# Side-chain replacements in a minibinder against an HNH domain protein

The target was an HNH Cas9-type domain-containing protein from Gammaproteobacteria, possibly represented here by a single domain. Its site was a largely helical surface, with aromatic and aliphatic side chains bordered by charged ones.

Target sequence: MAKDTPSMAKNKIKRCLWAIYDQHPKKSEVDSLWTYFESKCAYCGVEIERSSRTGHVDHLIPSAEGGSNSIHNHVLACARCNGDEKREEDWLTFLSKKSGKSSIFEQRRSNIEEWLSLMPPNGTNTALKSEVEKVVDKALKDFDSAVAQVRSLINVNDRG

Starting minibinder, 64 residues: QEEEEEDMAFLSREERIKVIMQLIKLIMKNKDKLDDEELILIMRVLYLLMKRMMRRARREEEEQ

The predicted pose of the binder on its target:
Amino acid sequence: MAKDTPSMAKNKIKRCLWAIYDQHPKKSEVDSLWTYFESKCAYCGVEIERSSRTGHVDHLIPSAEGGSNSIHNHVLACARCNGDEKREEDWLTFLSKKSGKSSIFEQRRSNIEEWLSLMPPNGTNTALKSEVEKVVDKALKDFDSAVAQVRSLINVNDRG
Amino acid sequence: QEEEEEDMAFLSREERIKVIMQLIKLIMKNKDKLDDEELILIMRVLYLLMKRMMRRARREEEEQ
Repeated sequence: MAKDTPSMAKNKIKRCLWAIYDQHPKKSEVDSLWTYFESKCAYCGVEIERSSRTGHVDHLIPSAEGGSNSIHNHVLACARCNGDEKREEDWLTFLSKKSGKSSIFEQRRSNIEEWLSLMPPNGTNTALKSEVEKVVDKALKDFDSAVAQVRSLINVNDRG
Repeated sequence: QEEEEEDMAFLSREERIKVIMQLIKLIMKNKDKLDDEELILIMRVLYLLMKRMMRRARREEEEQ
């Protein structure tokens, strides 16, 4: 049975607050992505039937490497490319392996880069991001304070 | 403008119909909740798809 810990709660608070700033794609944006990639895997070109649920809308540049949640940092990928083969490999290197001929590689590369280029160039100014960071930091500190207060109350009242 | 009209004329009737049907499909799926940014994205996708179809048709002509 999983336990609720203060550390887990803080991580969720942090992720939820940052998601307001770096919003996950809307349904209409996911629909537009499927249309843009013509319901085909961006890497291998295989056609994906959307109702089959074997297609993945996945980050091109992973969040761990600073990739945003913008729809333009996502591509349509088949289950094989997404889960079985690419994993943590750089997308350009992986695309080269999947494309065989340089002309196919260049076509697929152009499609992905064109999509990525539509991402707003940090559409939010650095001052706004800094202000969001302050709010996030304060929320986490307030939570730590609450944890400390509850623990203190228990210690004071735990006198037999 | 003339270059853009020539580009559209290069698309086959079938390709033009496919693009129009995709536009209608996207709008109908989301009509109640589209904001301006979402509409702009749909328009950009359709534009980029049409350009891709024209490049594809040119390559096919060159290979013949």

All structures and effects on binding were computed, not measured, and reflect how a structure prediction model judged the interface.

## The second helix and its neighbours

Initially, the binder's second helix laid L41, V45, L48 and L49 across target S32, T35, Y36 and W115. The first mutant, V45Q/L48K/R55H, had far weaker predicted binding than the start and could not be placed reliably. Binder V45 and L48 had covered target Y36, while R55 had paired with target E114. Burying polar groups probably cost much, although the lost salt bridge may also have mattered.

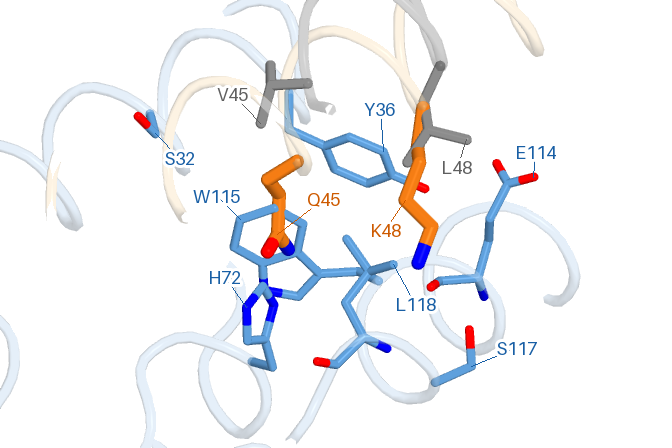
V45Q/L48K laid onto the earlier pose near target Y36, E114 and W115, with old side chains gray, new ones orange and target residues blue. In every panel, a dashed line is a polar contact in that particular model; the text counts only contacts that most of the models share.

L23F/I42A came out ahead in the prediction and became the best design so far. On the first helix, L23 had made no lasting contact, whereas F23 rested against target S32 and T35. Binder position 42 only grazed S32 before and after. The pose shifted, bringing binder L11 and R16 to target E38. The larger ring and smaller alanine may have fitted together, but neither was tested alone.

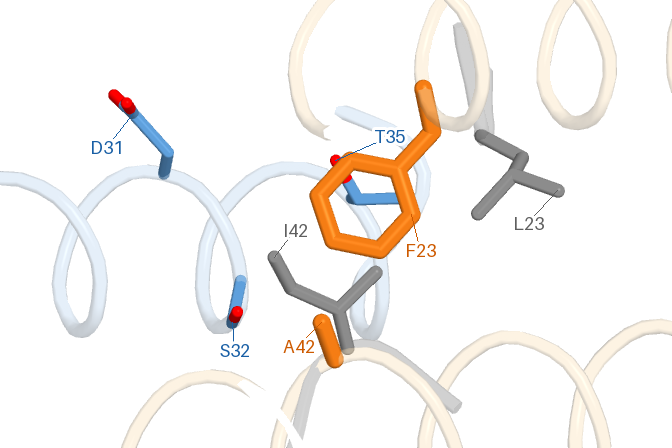
L23F/I42A beside target D31, S32 and T35.

## The polar rim and the central patch

The predicted effect of E2A/L11M/E38D was negative. Binder position 2 stayed free, and M11 retained the loop's contact with target E38. On the second helix, binder D38 kept the hydrogen bond to target S28 and formed a salt bridge with target K26. These contacts did not explain the decline, though binder L41 also left target H72.

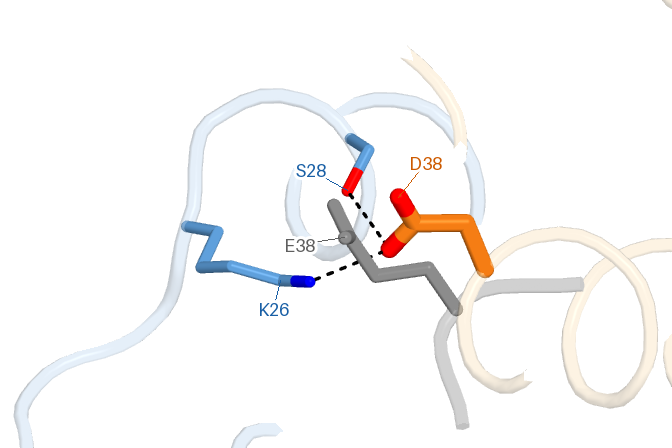
Binder E38D beside target K26 and S28.

L26Y/L48I/K51R left predicted binding about the same. Binder Y26 added a hydrogen bond to target D31, I48 preserved the leucine's packing, and R51 formed a salt bridge with target E114. These gains may have been offset as binder L11 and R16 left target E38, and the mutant was not kept.

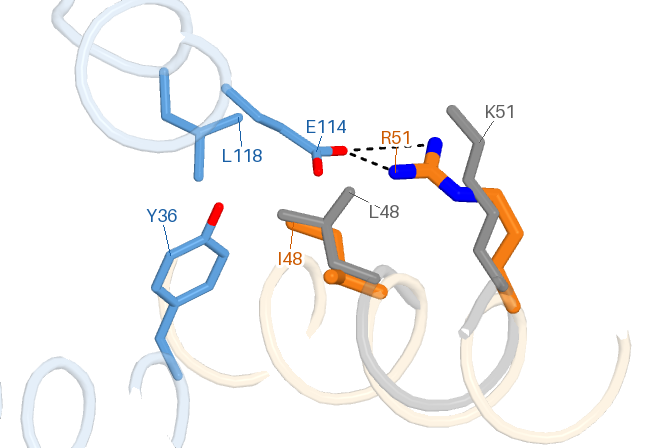
L48I/K51R beside target Y36, E114 and L118.

L34M/L48I/K51R also came out level in the prediction and was set aside. In the loop between the helices, M34 settled against target S28, which leucine had only brushed. Binder I48 reached target L118 and R51 again paired with E114, but binder L11 and R52 lost packing against target E38.

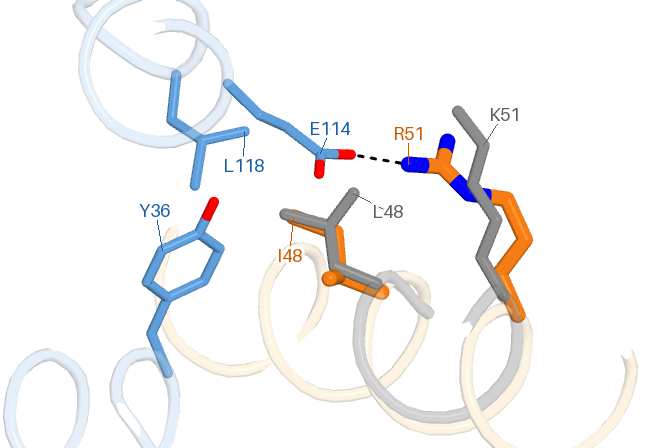
L48I/K51R with target Y36, E114 and L118 nearby.

With E38L/L41F/K51R, the modelled interaction became far weaker, and no dependable pose emerged. Leucine could not reproduce binder E38's hydrogen bond to target S28, and phenylalanine may have crowded the space L41 had filled among target E29, S32, H72 and W115. K51R, tolerated earlier, was the least likely cause.

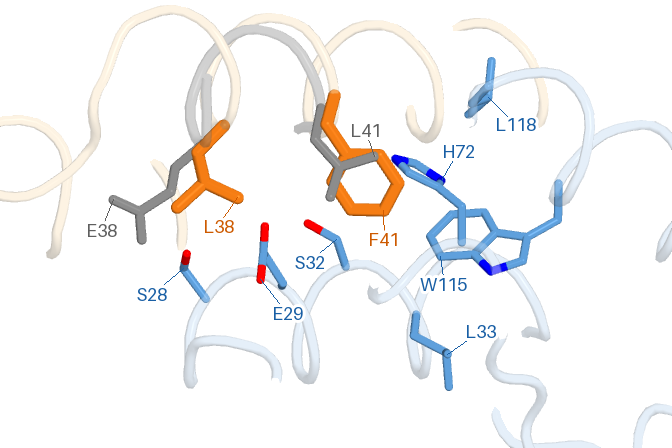
Binder L41F/E38L laid onto the earlier pose near target S28, E29, S32, H72 and W115.

M43Q/A57G was expected to hurt binding greatly. Neither position, in the second helix and the tail respectively, held a steady target contact before or after. Nevertheless, the pose moved: binder F23 left target S32, and binder K29 approached the similarly charged target R50. An indirect effect on the binder's fold was plausible.

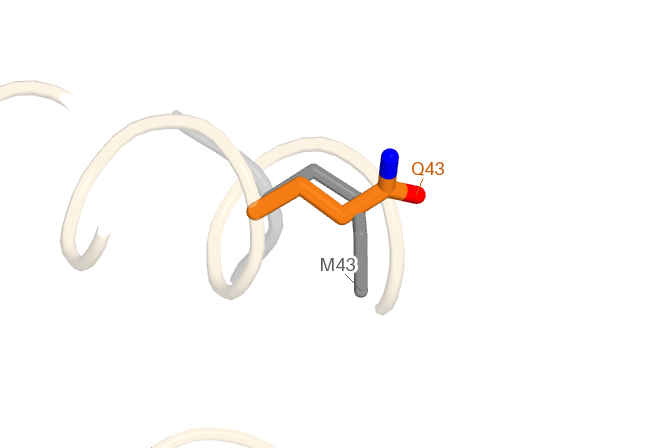
M43Q, with no target residue close enough to be drawn.

E6A/A42L/L48R fell far behind in the prediction, leaving the binder's placement uncertain. Binder E6 had been free, A42 had skimmed target S32, and L48 had lain against target Y36 and E114. As with lysine earlier, a charge at 48 probably suited this patch poorly despite the nearby glutamate, although renewed bulk at 42 could have contributed.

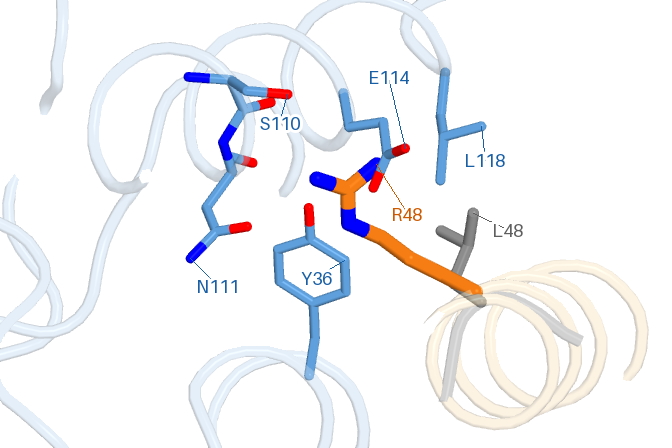
L48R laid onto the earlier pose near target Y36, N111, E114 and L118.

L34M/L48I/E60V strengthened predicted binding and was carried forward. Binder M34 again met target S28, and I48 added target L118 to its contacts with Y36 and E114. Position 60 stayed off the target, while binder E6 gained a salt bridge to target R108. This mutant differed from the neutral L34M/L48I/K51R only at 51 and 60, so the shared packing did not by itself explain the gain.

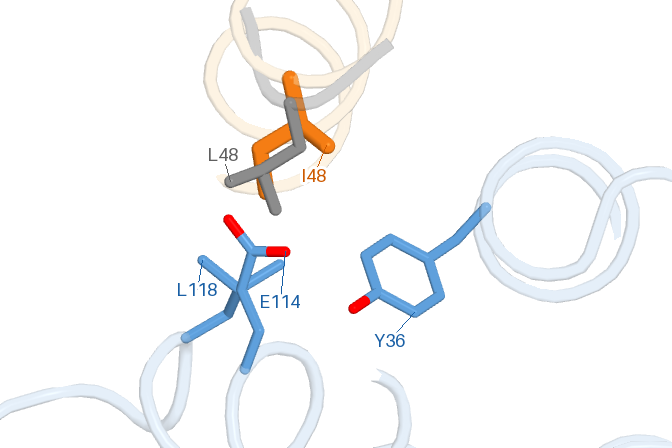
L48I among target Y36, E114 and L118.

## The N-terminal loop

Q1R/E6L/R16L was expected to help, and it became the best design so far. Binder L16 lay against target E38, where R16 had by then lost its hold. R1 was free, and L6 gave up the salt bridge to target R108, only brushing I104 and Q107. Binder E5 and D7, however, gained backbone hydrogen bonds to target Q107, suggesting that the whole loop had seated better.

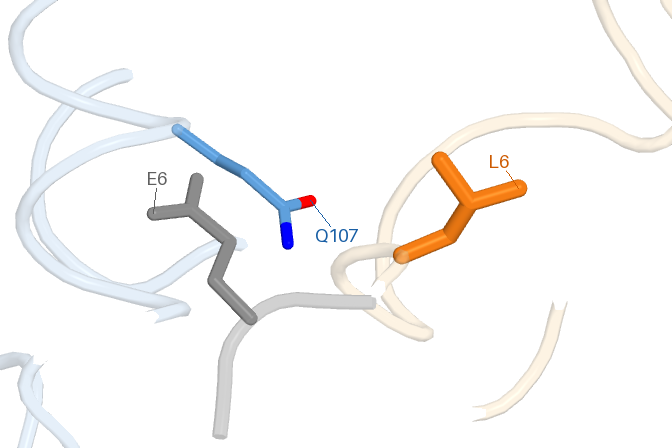
E6L near target Q107, with the old binder laid onto the new pose.

L11R/R13Y/K51R made little predicted difference and was not retained. Binder L11 had touched target E38 and K40, whereas none of the new residues engaged the target. The loop's hydrogen bonds to target Q107 also disappeared, which suggested that these contacts were dispensable.

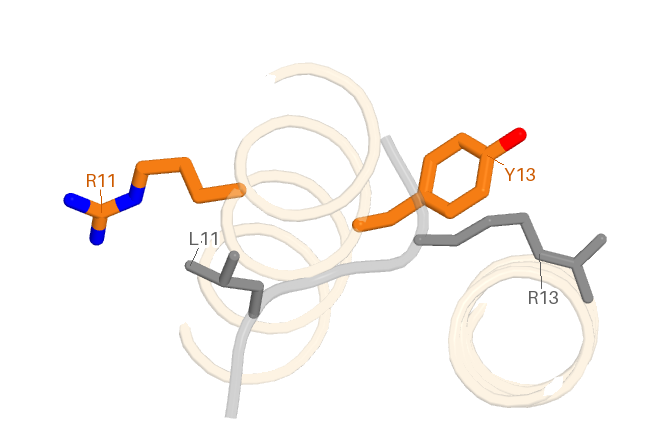
L11R/R13Y, with the old binder laid onto the new pose and no target residue close enough to be drawn.

F10W/I48F weakened the modelled interaction. Binder W10 leaned on target E38, which F10 had only grazed, but the loop lost contacts with target Q107 and G45. Binder F48 kept target Y36 and E114 while losing L118, so a flat ring may have fitted less well than a branched aliphatic chain.

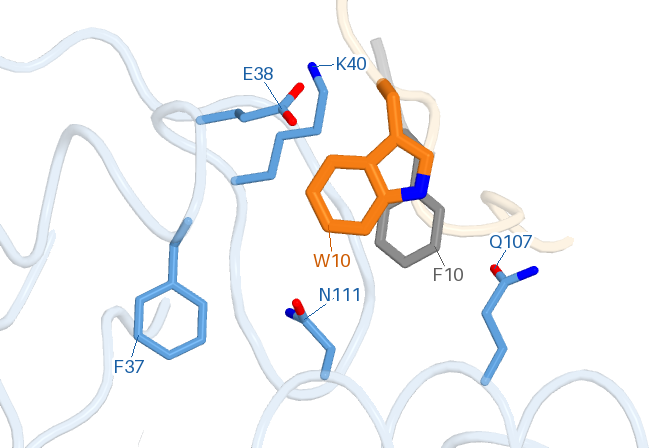
F10W beside target E38, K40, Q107 and N111.

## The flanks of the helical pair

V19Y/L26F/L41I came out behind in the prediction. On the first helix, Y19 gained a hydrogen bond to the backbone of target E38, and F26 added contact with target S28. Binder I41, however, kept only target E29, losing S32, W115 and L118. Branching nearer the backbone may have denied it leucine's reach.

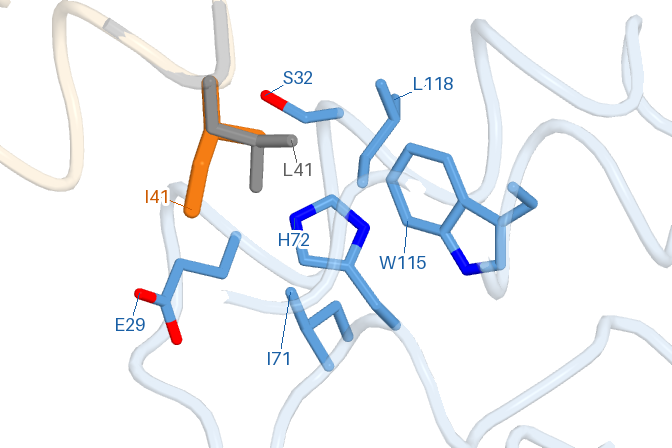
L41I among target E29, S32, W115 and L118.

For V19T/L26Y/K31Q, predicted binding was far weaker. Binder V19 had brushed target T35 and L26 had rested on target D31, but none of the new first-helix residues held a contact. Because L26Y had been tolerated before, T19, Q31 or the combination may have unsettled the helix.

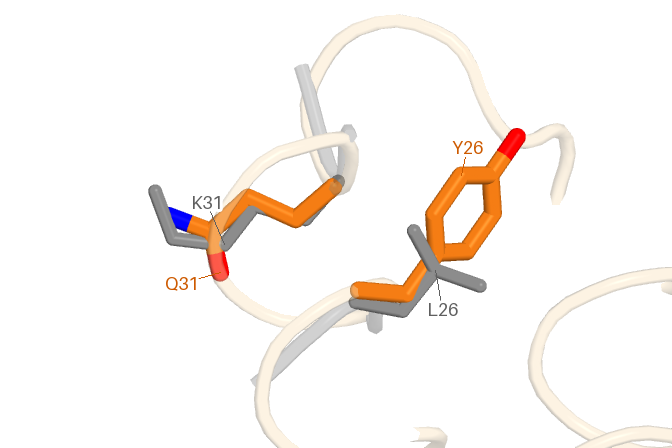
L26Y/K31Q, with the old binder laid onto the new pose and no target residue near enough to be drawn.

The predicted effect of L26Y/Y47A/E63L was roughly neutral, and the best design so far stood. Binder Y26 kept the packing against target D31 and added a hydrogen bond, while positions 47 and 63 stayed off the target. Again the extra bond brought no evident gain, perhaps because water competes for such partners at an interface's edge.

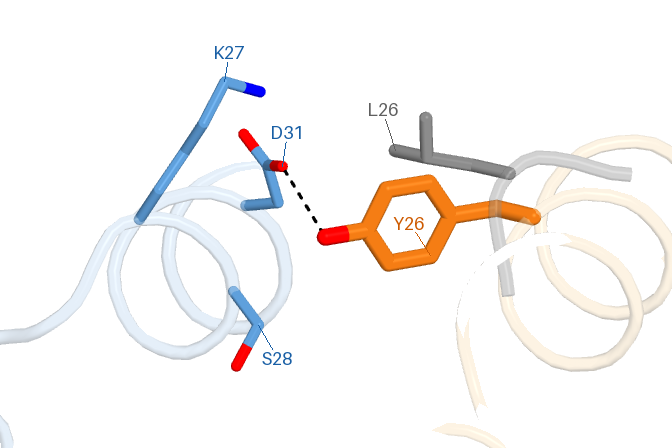
L26Y beside target K27, S28 and D31.

L6S/R52K/R56L had a strongly negative predicted effect. Binder R52 had lain against target Y36 and hydrogen-bonded to Y36 and N111; lysine preserved only its salt bridge to target E38. L56 lost another salt bridge to that glutamate, and S6 made only glancing contacts. Charge alone probably could not substitute for arginine's flat, hydrogen-bonding head, although R52K was not tested separately.

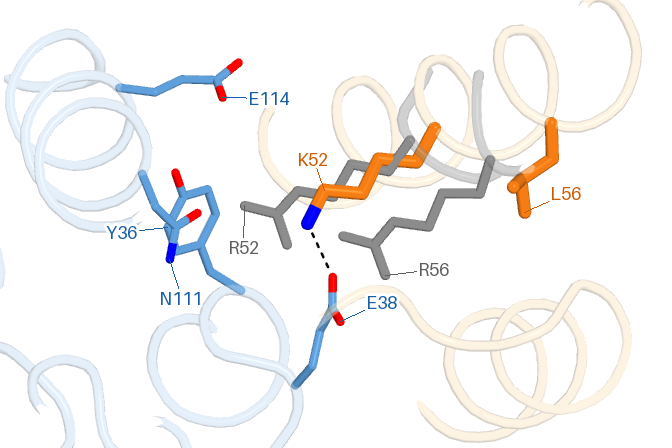
R52K/R56L beside target Y36, E38, N111 and E114.

## The whole interface

The best design overall combined L23F/I42A, L34M/L48I/E60V and Q1R/E6L/R16L. Its predicted binding was far stronger than that of the start, and its interface was modelled with confidence.

Final sequence: REEEELDMAFLSREELIKVIMQFIKLIMKNKDKMDDEELILAMRVLYILMKRMMRRARRVEEEQ

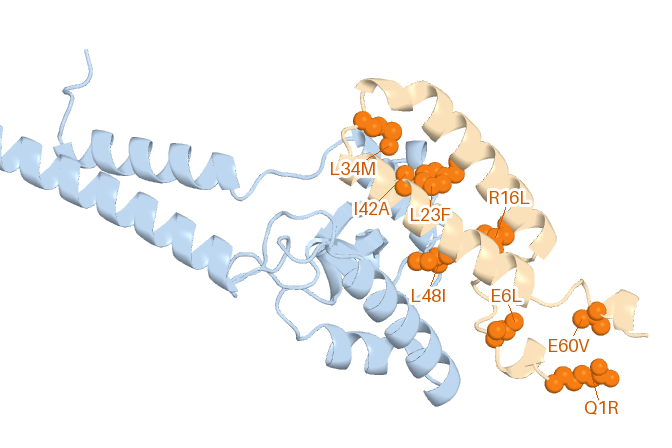
The final complex, with the target pale blue, the binder pale orange and side chains that differ from the start as orange spheres.

Since replacements came in groups, preferences at single positions remained inferences. The predictions favored an aliphatic stripe of binder L41, V45, I48 and L49 over target T35, Y36, W115 and L118, with aromatic F23 and small A42 near target S32. Polar anchors flanked it: binder D35 and E38 met target K26 and S28, binder R52 and R56 paired with target E38, and R52 also bonded to Y36 and N111. Nonpolar L16 and M34 extended the binder's packing at the edges.

The predictions disfavored mutants carrying polar or charged residues at binder 45 or 48, rings at 41 or 48, isoleucine at 41, or replacements of binder E38 and the anchoring arginines. Extra polar contacts from binder 26 or 51 brought no clear benefit, and positions outside the interface, such as 43 and 57, could not be assumed safe to change.